# Fitting a minibinder to a Pseudonocardiaceae PDZ domain-containing protein

The target, a PDZ domain-containing protein from Pseudonocardiaceae: MTSLEQPRPARSASTAPQGSVQQVAEKVLPSVVQLQLVTARGAGEGSGIVLSSDGYILTNNHVVDGGGQRGQLTALFHDNRSASVRVVGTDPSSDLAVVKADITGLTPVGLGRSDDLPVGAPVVAIGSPFGLSGTVTSGIISAKDRPVRAGGESGSEDTVLNALQTDAAINPGNSGGPLVDMDGNVVGINSAIYSPGSGQQQAGSVGLGFAIPIDQARRIATELKDTGSATQTTLGVRISNAQQPGAQVRDVTAGGPAQQAGVQSGDVITKIDDRAIVDSDSLVAAVRSHSPGDRVRISITGTGGDRTVDATLTGQKG

The starting design, a 63-residue minibinder: MDLGMSYDPNASLEERFRVAQAFLKEFARRAGLKLVKGIVVLTAEQQEELYRAWQEWKRRNPR

Here is the predicted structure of the unmutated complex.
């Protein structure tokens, strides 16, 4: 006999919510900075996160990019100090930059992990567009491994992000700031990205926000801090969209991973490991989600039928 | 929204933030939102409204 009666879950005195949105924001906001760039063409602003107590800050490339113009970049910190900052390194392809202020006593952010972050995980987006008064939105991770184009034409490798997608509102004010889990650890860097070729939609107004996964951002930030430039993971192909789902190989770089694996011009790549490749941007995003040295299995549709090959991805300095 | 203030993009960073903080405080008050320990939690719609209202206010209140 099946009964519809079920025991009520036991109520523990220690089950009071610890991860409320307000409490998470209070923990993280001391590590969030506002950045302003002033150039001859005008002023831009965004948010950033403190990486070290001695003044290293992670933000988006577009927050610090003056379009070739000299500019004044200034940070306002949670403790009311302000400082000019210098650019240590940028990576336009990931939309990341590391900057440095000559300041001490800052509170570094806690870094989490993004590879193990499940779809549906609750998250909080934090920005400081008003200095000490932070604006905070919340949502969930609604997708992972979402290819997002921030510029250029389809098939180009300009700025294609392998993004976390969230319904937390992301806009220019919190761009460069943290997307955190309910423990206050950073899982992504907010980035307001839509392809410019199809008309603009603000991500917050349609429930689509994007962030750079922290596992990728950590690797890139470390390279930028240590060397001034970042390595882009590459497969060594030039691609275009196929008439069917997939990325069509136009050219194969001599000596590169694709050539070594036996990929040929005219092949259509349809999967990387378990990840479906539906167009050129999805291939770029999939490759960039990997580190140099990773082995991947590539599924191909070609003239002689379907096949798989193994490739070891490599790095290319940007 | 009338704050009795103006926004000067060439002013010091501290002055510009002071004006922005005054705007946020008044926005939260009018919307019935809590600004607690310098934090306001917004829905997506409220964040869009705040951002839009701030850009409009700056344009209408130059120094």

The site centred on an exposed strand of the target, Gly134 to Thr137. A short binder strand paired with it and rested Ile39 and Val41 against the target helix spanning Val21 to Leu29. The binder's first helix lay near target Gln36, Thr74 and Leu76, while its second reached target Phe130 and Thr137.

Every structure and binding change described here came from computer prediction, not measurement.

## The paired strand and its flanks

With p.Leu13Val and p.Gly38Asn applied, predicted binding was enhanced. The smaller binder Val13 stayed against target Thr74 and traded Gln36 for Ser82. Binder Gly38 had only grazed the target, whereas Asn38 made a backbone hydrogen bond with target Gly134, extending the strand pairing. Asparagine is less flexible than glycine and may have steadied this approach to the strand, though neither mutation was tested alone. This candidate became the working design.

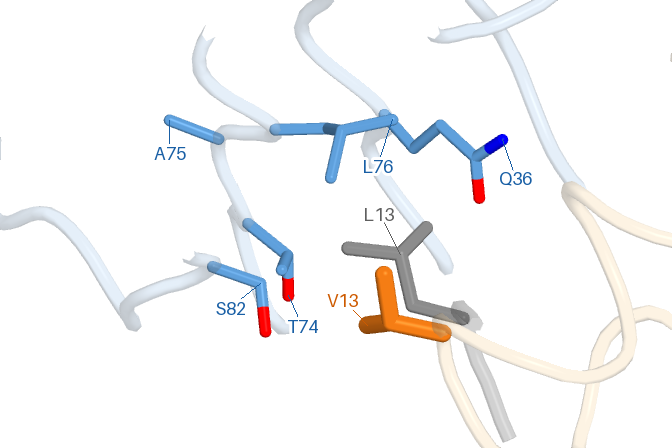
Binder p.Leu13Val near target Gln36, Thr74 and Ser82, with the old side chain gray, the new one orange and target residues blue. Only one of the repeated predictions is pictured each time, with dashes for its possible hydrogen bonds; a bond that most other predictions lack is treated as absent in the text.

Introducing p.Arg16Glu, p.Val41Ile and p.Gln55Phe gave a further improvement in modelled binding. Binder Val41 had touched only target Val21, but Ile41, one carbon larger, also reached Gln18, Gln22 and Val136. That fuller fit was the likeliest contributor, since binder Glu16 lost arginine's hydrogen bond to target Gln36 and binder Phe55 found no lasting contact. All three were carried forward.

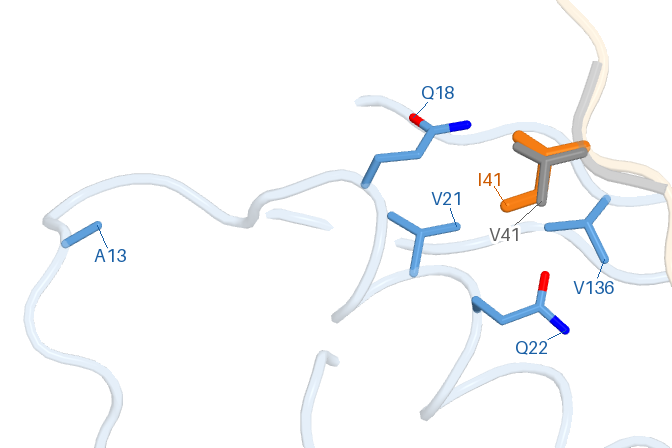
Binder p.Val41Ile among target Gln18, Val21, Gln22 and Val136.

For the p.Leu24Arg and p.Leu42Phe candidate, the computed result was a large loss relative to the working design. Both binder leucines had rested on target Thr135, with Leu24 also against Phe130 and Leu42 bonded through its backbone to Val136. The mutant could not be placed reliably, so its contacts were unknown. A charge in a greasy patch or a bulky ring beside the strand could each have been responsible. The pair was dropped.

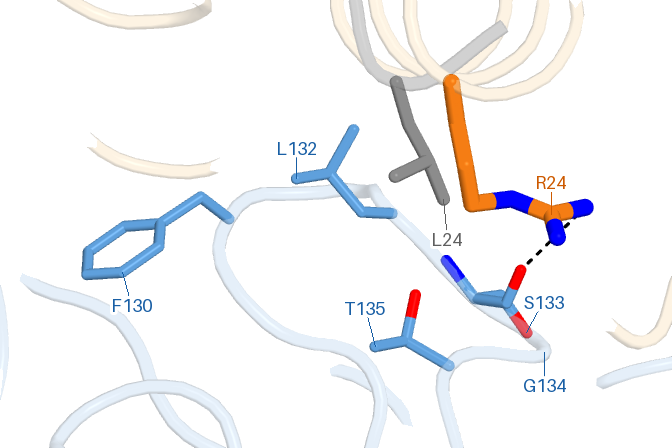
Binder p.Leu24Arg by target Phe130, Leu132 and Thr135.

When the binder carried p.Asn38Gly and p.Leu42Gln, its expected affinity fell sharply. Both positions kept their backbone hydrogen bonds, but the polar Gln42 lost leucine's contact with target Thr135. Binder Gln21 also let go of target Leu132 and Ser133. Strand pairing alone was apparently not enough, and the working design stood.

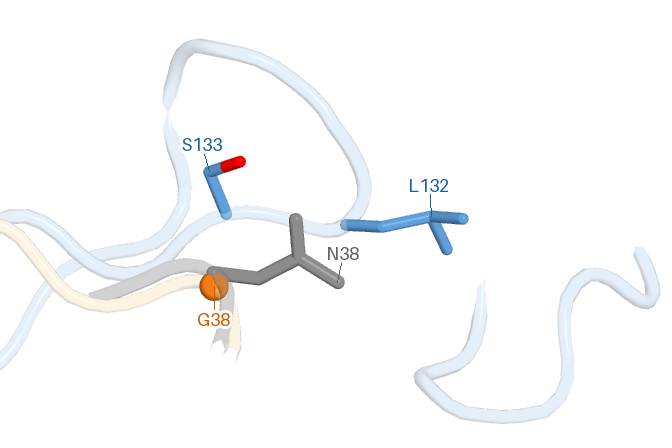
Binder p.Asn38Gly near target Leu132 and Ser133.

Together, p.Ile41Val and p.Gln47Asn rendered the binder less potent in the prediction. Binder Val41 gave up target Gln18 and Gln22. Binder Asn47 still touched target Thr137, but hydrogen-bonded to Asn171 where glutamine had bonded to the Ala169 backbone. Each side chain was a carbon smaller, suggesting that reach mattered at one or both positions. Neither was kept.

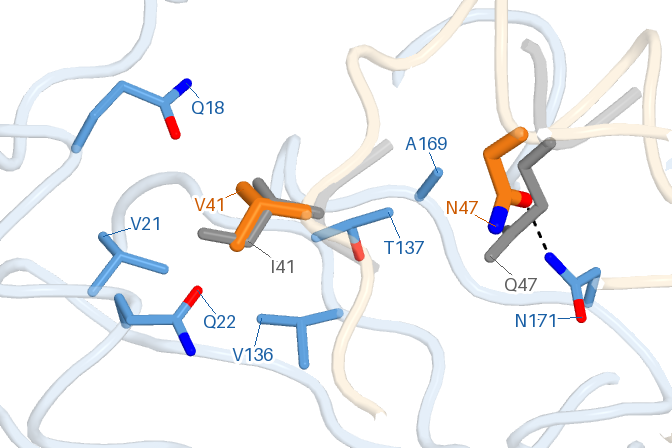
Binder p.Gln47Asn and p.Ile41Val with target Gln18, Val21, Gln22, Val136, Thr137, Ala169 and Asn171.

## The first helix and the target's Phe130 loop

With p.Glu16Arg and p.Phe17Trp in place, binding was predicted to strengthen. Binder Arg16 recovered the hydrogen bond to target Gln36, so the earlier glutamate may have been merely a passenger. Binder Phe17 had lain across target Gln34, Gln36 and Thr74 to Leu76, while Trp17 touched Leu76 and Gly131. The larger ring thus shifted toward the Phe130 loop without broadening its contact. Both mutations joined the working design.

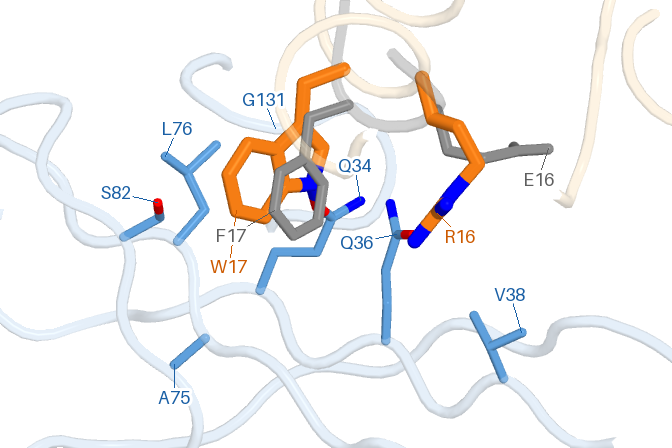
Binder p.Phe17Trp and p.Glu16Arg near target Gln34, Gln36, Leu76 and Gly131.

Introducing p.Ala20Leu and p.Gln21Ala produced no real shift in computed binding. Binder Leu20 kept alanine's contact with target Phe130 and added Glu45. Binder Gln21 had only skimmed the loop in the working design, so alanine may have had little to lose there. The effects could have been small or could have cancelled, and the candidate was not adopted.

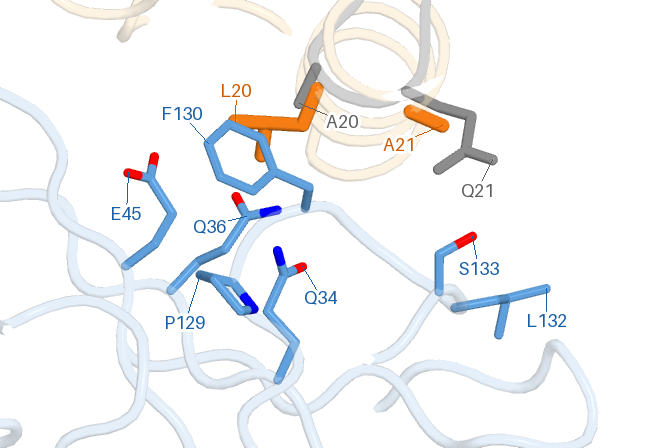
Binder p.Ala20Leu and p.Gln21Ala beside target Glu45, Phe130, Leu132 and Ser133.

The p.Arg16Asn and p.Lys37Arg candidate came out far below the working design in predicted binding. Binder Arg37 preserved lysine's salt bridge to target Glu26, but the short Asn16 lost the hydrogen bond to target Gln36. An earlier candidate had improved without that bond, so its loss seemed an incomplete explanation. Elsewhere, binder Ala20 and Leu24 slipped off target Phe130, and binder Asn38 lost its pairing with target Gly134. Both mutations were discarded.

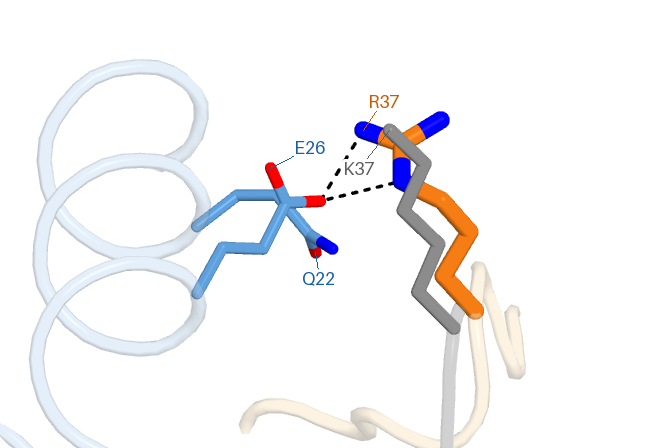
Binder p.Lys37Arg near target Gln22 and Glu26.

Carrying p.Leu24Met and p.Leu50Tyr, the binder was expected to lose much of its affinity. Both leucines had pressed against target Phe130. Binder Met24 still did, but Tyr50 moved to target Leu132 and Thr135. The whole binder shifted, losing first-helix contacts with target Gln36, Thr74 and Gly131. Tyrosine may have been too bulky for this space, although methionine could not be cleared. The leucines stayed.

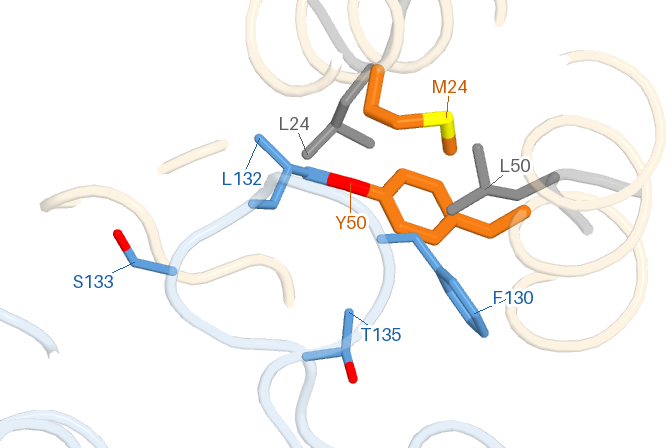
Binder p.Leu50Tyr and p.Leu24Met around target Phe130, Leu132 and Thr135.

The combination of p.Trp17Tyr and p.Ile39Glu made the binder far less potent in the model. No dependable bound structure emerged. Binder Trp17 had touched target Leu76 and Gly131, while binder Ile39 had nestled among target Ala25, Glu26, Leu29 and Val136. Glutamate would bring a negative charge into that largely hydrophobic patch, next to another glutamate, which made it the stronger suspect. The working design was unchanged.

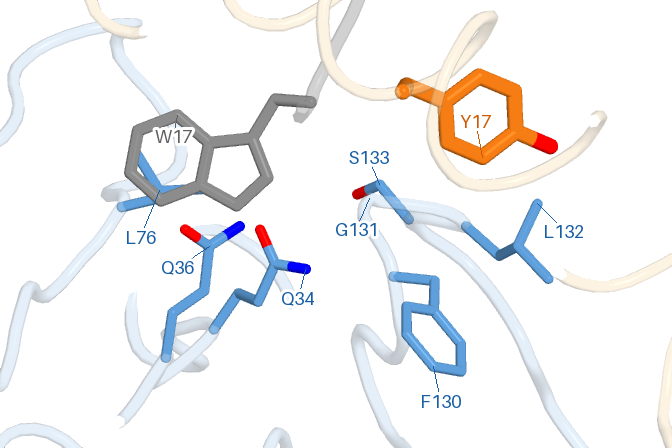
Binder p.Trp17Tyr near target Leu76, Phe130 and Gly131.

## The second helix and the loops around the site

With p.Tyr51Phe and p.Lys58Arg applied, modelled binding was reduced. Lacking the hydroxyl, binder Phe51 kept target Pro129, Phe130 and Asn171 but exchanged Gly173 for Leu132. Binder Lys58 had brushed target Glu45, and Arg58 held no persistent contact. Binder Ala20 and Leu24 again left target Phe130, and the bond from binder Asn38 to target Gly134 disappeared. These conservative swaps seemed to unsettle the wider fit and were not retained.

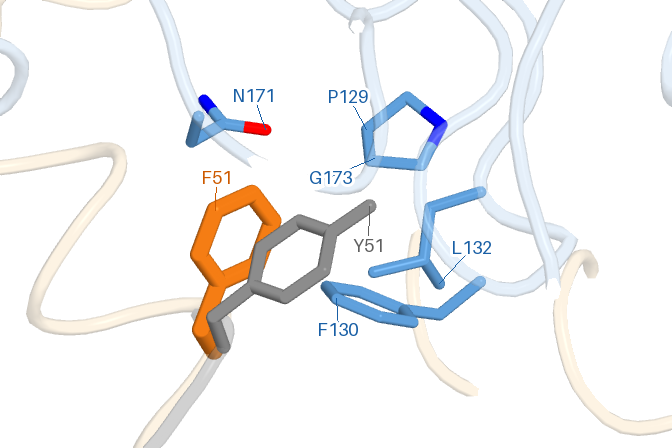
Binder p.Tyr51Phe among target Pro129, Phe130, Leu132, Asn171 and Gly173.

Introducing p.Trp17Gln and p.Gln47His brought an improvement in predicted binding. Binder Gln17 kept tryptophan's contacts with target Leu76 and Gly131 and added a hydrogen bond to the Phe130 backbone. Binder His47 gave up glutamine's bond to target Ala169, but lay against Thr137, Ala169, Ile170 and Asn171, hydrogen-bonding to Asn171 through both backbone and side chain. Loops expose polar groups, and both new residues appeared well shaped to meet them. The pair entered the working design, with the credit undivided.

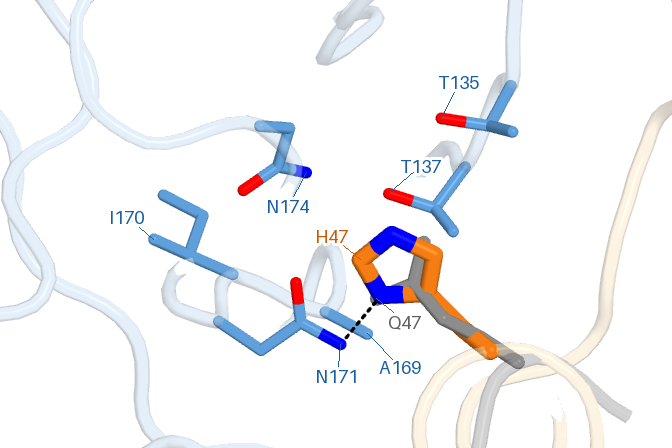
Binder p.Gln47His beside target Thr137, Ala169, Ile170 and Asn171.

For p.His47Trp with p.Leu50Met, the computed outcome was a steep loss against the working design. Binder Trp47 kept a hydrogen bond to target Asn171 and touched Thr135, but lost Thr137, Ala169 and Ile170. Binder Met50 stayed on target Phe130 and added Thr135. The indole was plausibly too large to sit where histidine had, though methionine may have contributed. Neither went forward.

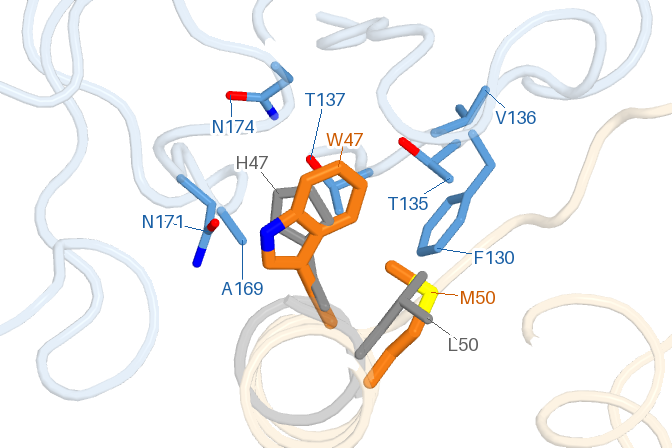
Binder p.His47Trp and p.Leu50Met near target Phe130, Thr135, Thr137, Ala169 and Asn171.

When the binder bore p.Gln21His and p.Lys37Tyr, its predicted affinity fell. By now binder Gln21 was hydrogen-bonding to target Ser133 and the Phe130 backbone, and His21 did neither. Binder Tyr37 still leaned on target Glu26 but, being uncharged, could not replace lysine's salt bridge. Either polar loss could have explained the decline, and the candidate was set aside.

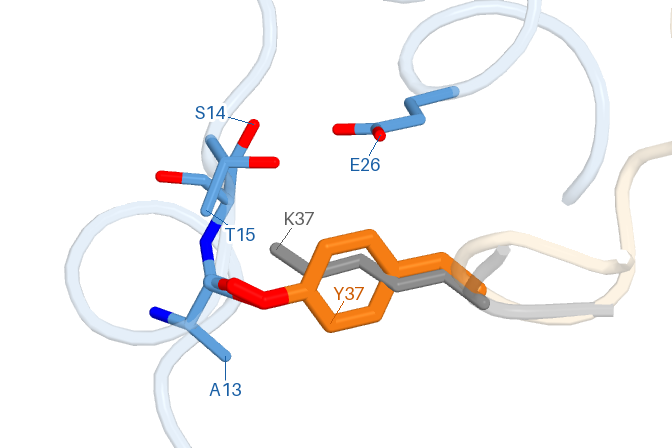
Binder p.Lys37Tyr by target Thr15 and Glu26.

Pairing p.Gln17Ala with p.Asn38Gly left the binder much less potent in the prediction. Binder Ala17 scarcely reached target Leu76 and Gly131 and had no side chain able to bond to Phe130. Binder Gly38 lost the backbone bond to target Gly134, and binder Gln21 and Phe23 also released the loop. The binder's hold seemed to loosen at both ends of that loop, so neither mutation was kept.

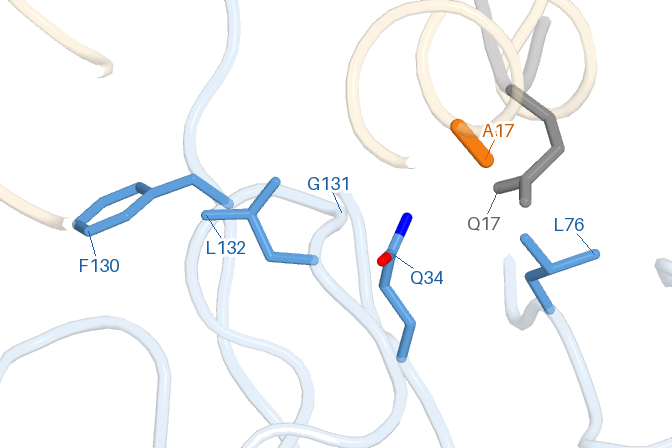
Binder p.Gln17Ala near target Leu76, Phe130 and Gly131.

## What this target wants

The best design overall was the candidate that introduced Gln17 and His47. Relative to the start, it carried p.Leu13Val, p.Phe17Gln, p.Gly38Asn, p.Val41Ile, p.Gln47His and p.Gln55Phe. Its predicted binding was far better, and its interface was modelled with confidence.

Its sequence: MDLGMSYDPNASVEERQRVAQAFLKEFARRAGLKLVKNIVILTAEQHEELYRAWFEWKRRNPR

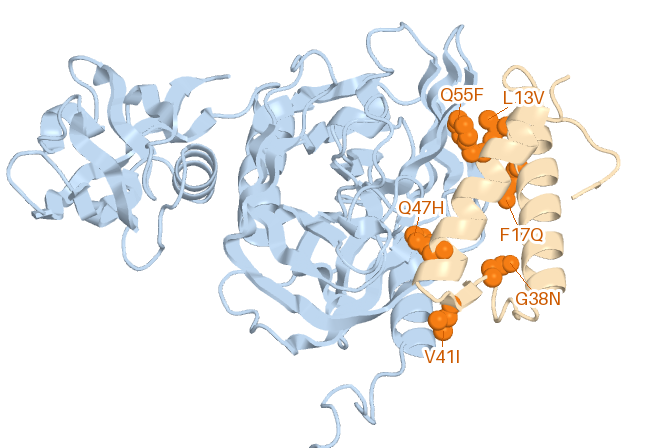
The final complex, with the target pale blue, the binder pale orange and side chains that differ from the start as orange spheres.

Because mutations always came in groups, preferences at single positions remained inferences. The predictions favored a binder strand paired with target Gly134 and Val136, entered through Asn38 rather than glycine. Its side chains were best kept aliphatic, with Ile39 and Ile41 against the target helix and Leu42 on target Thr135. Target Phe130 formed a second anchor, surrounded by binder Ala20, Phe23, Leu24, Leu50 and Trp54.

Around this core, the predictions favored polar side chains of suitable reach: binder Gln17 and Gln21 for the target's Phe130 loop, and His47 for target Asn171, with binder Tyr51 alongside. At the rim, binder Arg16 met target Gln36, and binder Lys37 and Lys58 formed salt bridges with target Glu26 and Glu45, respectively.

The predictions disfavored candidates with a charge at binder position 24 or 39, a replacement for Leu42 or Leu50, tryptophan at 47, or alanine at 17.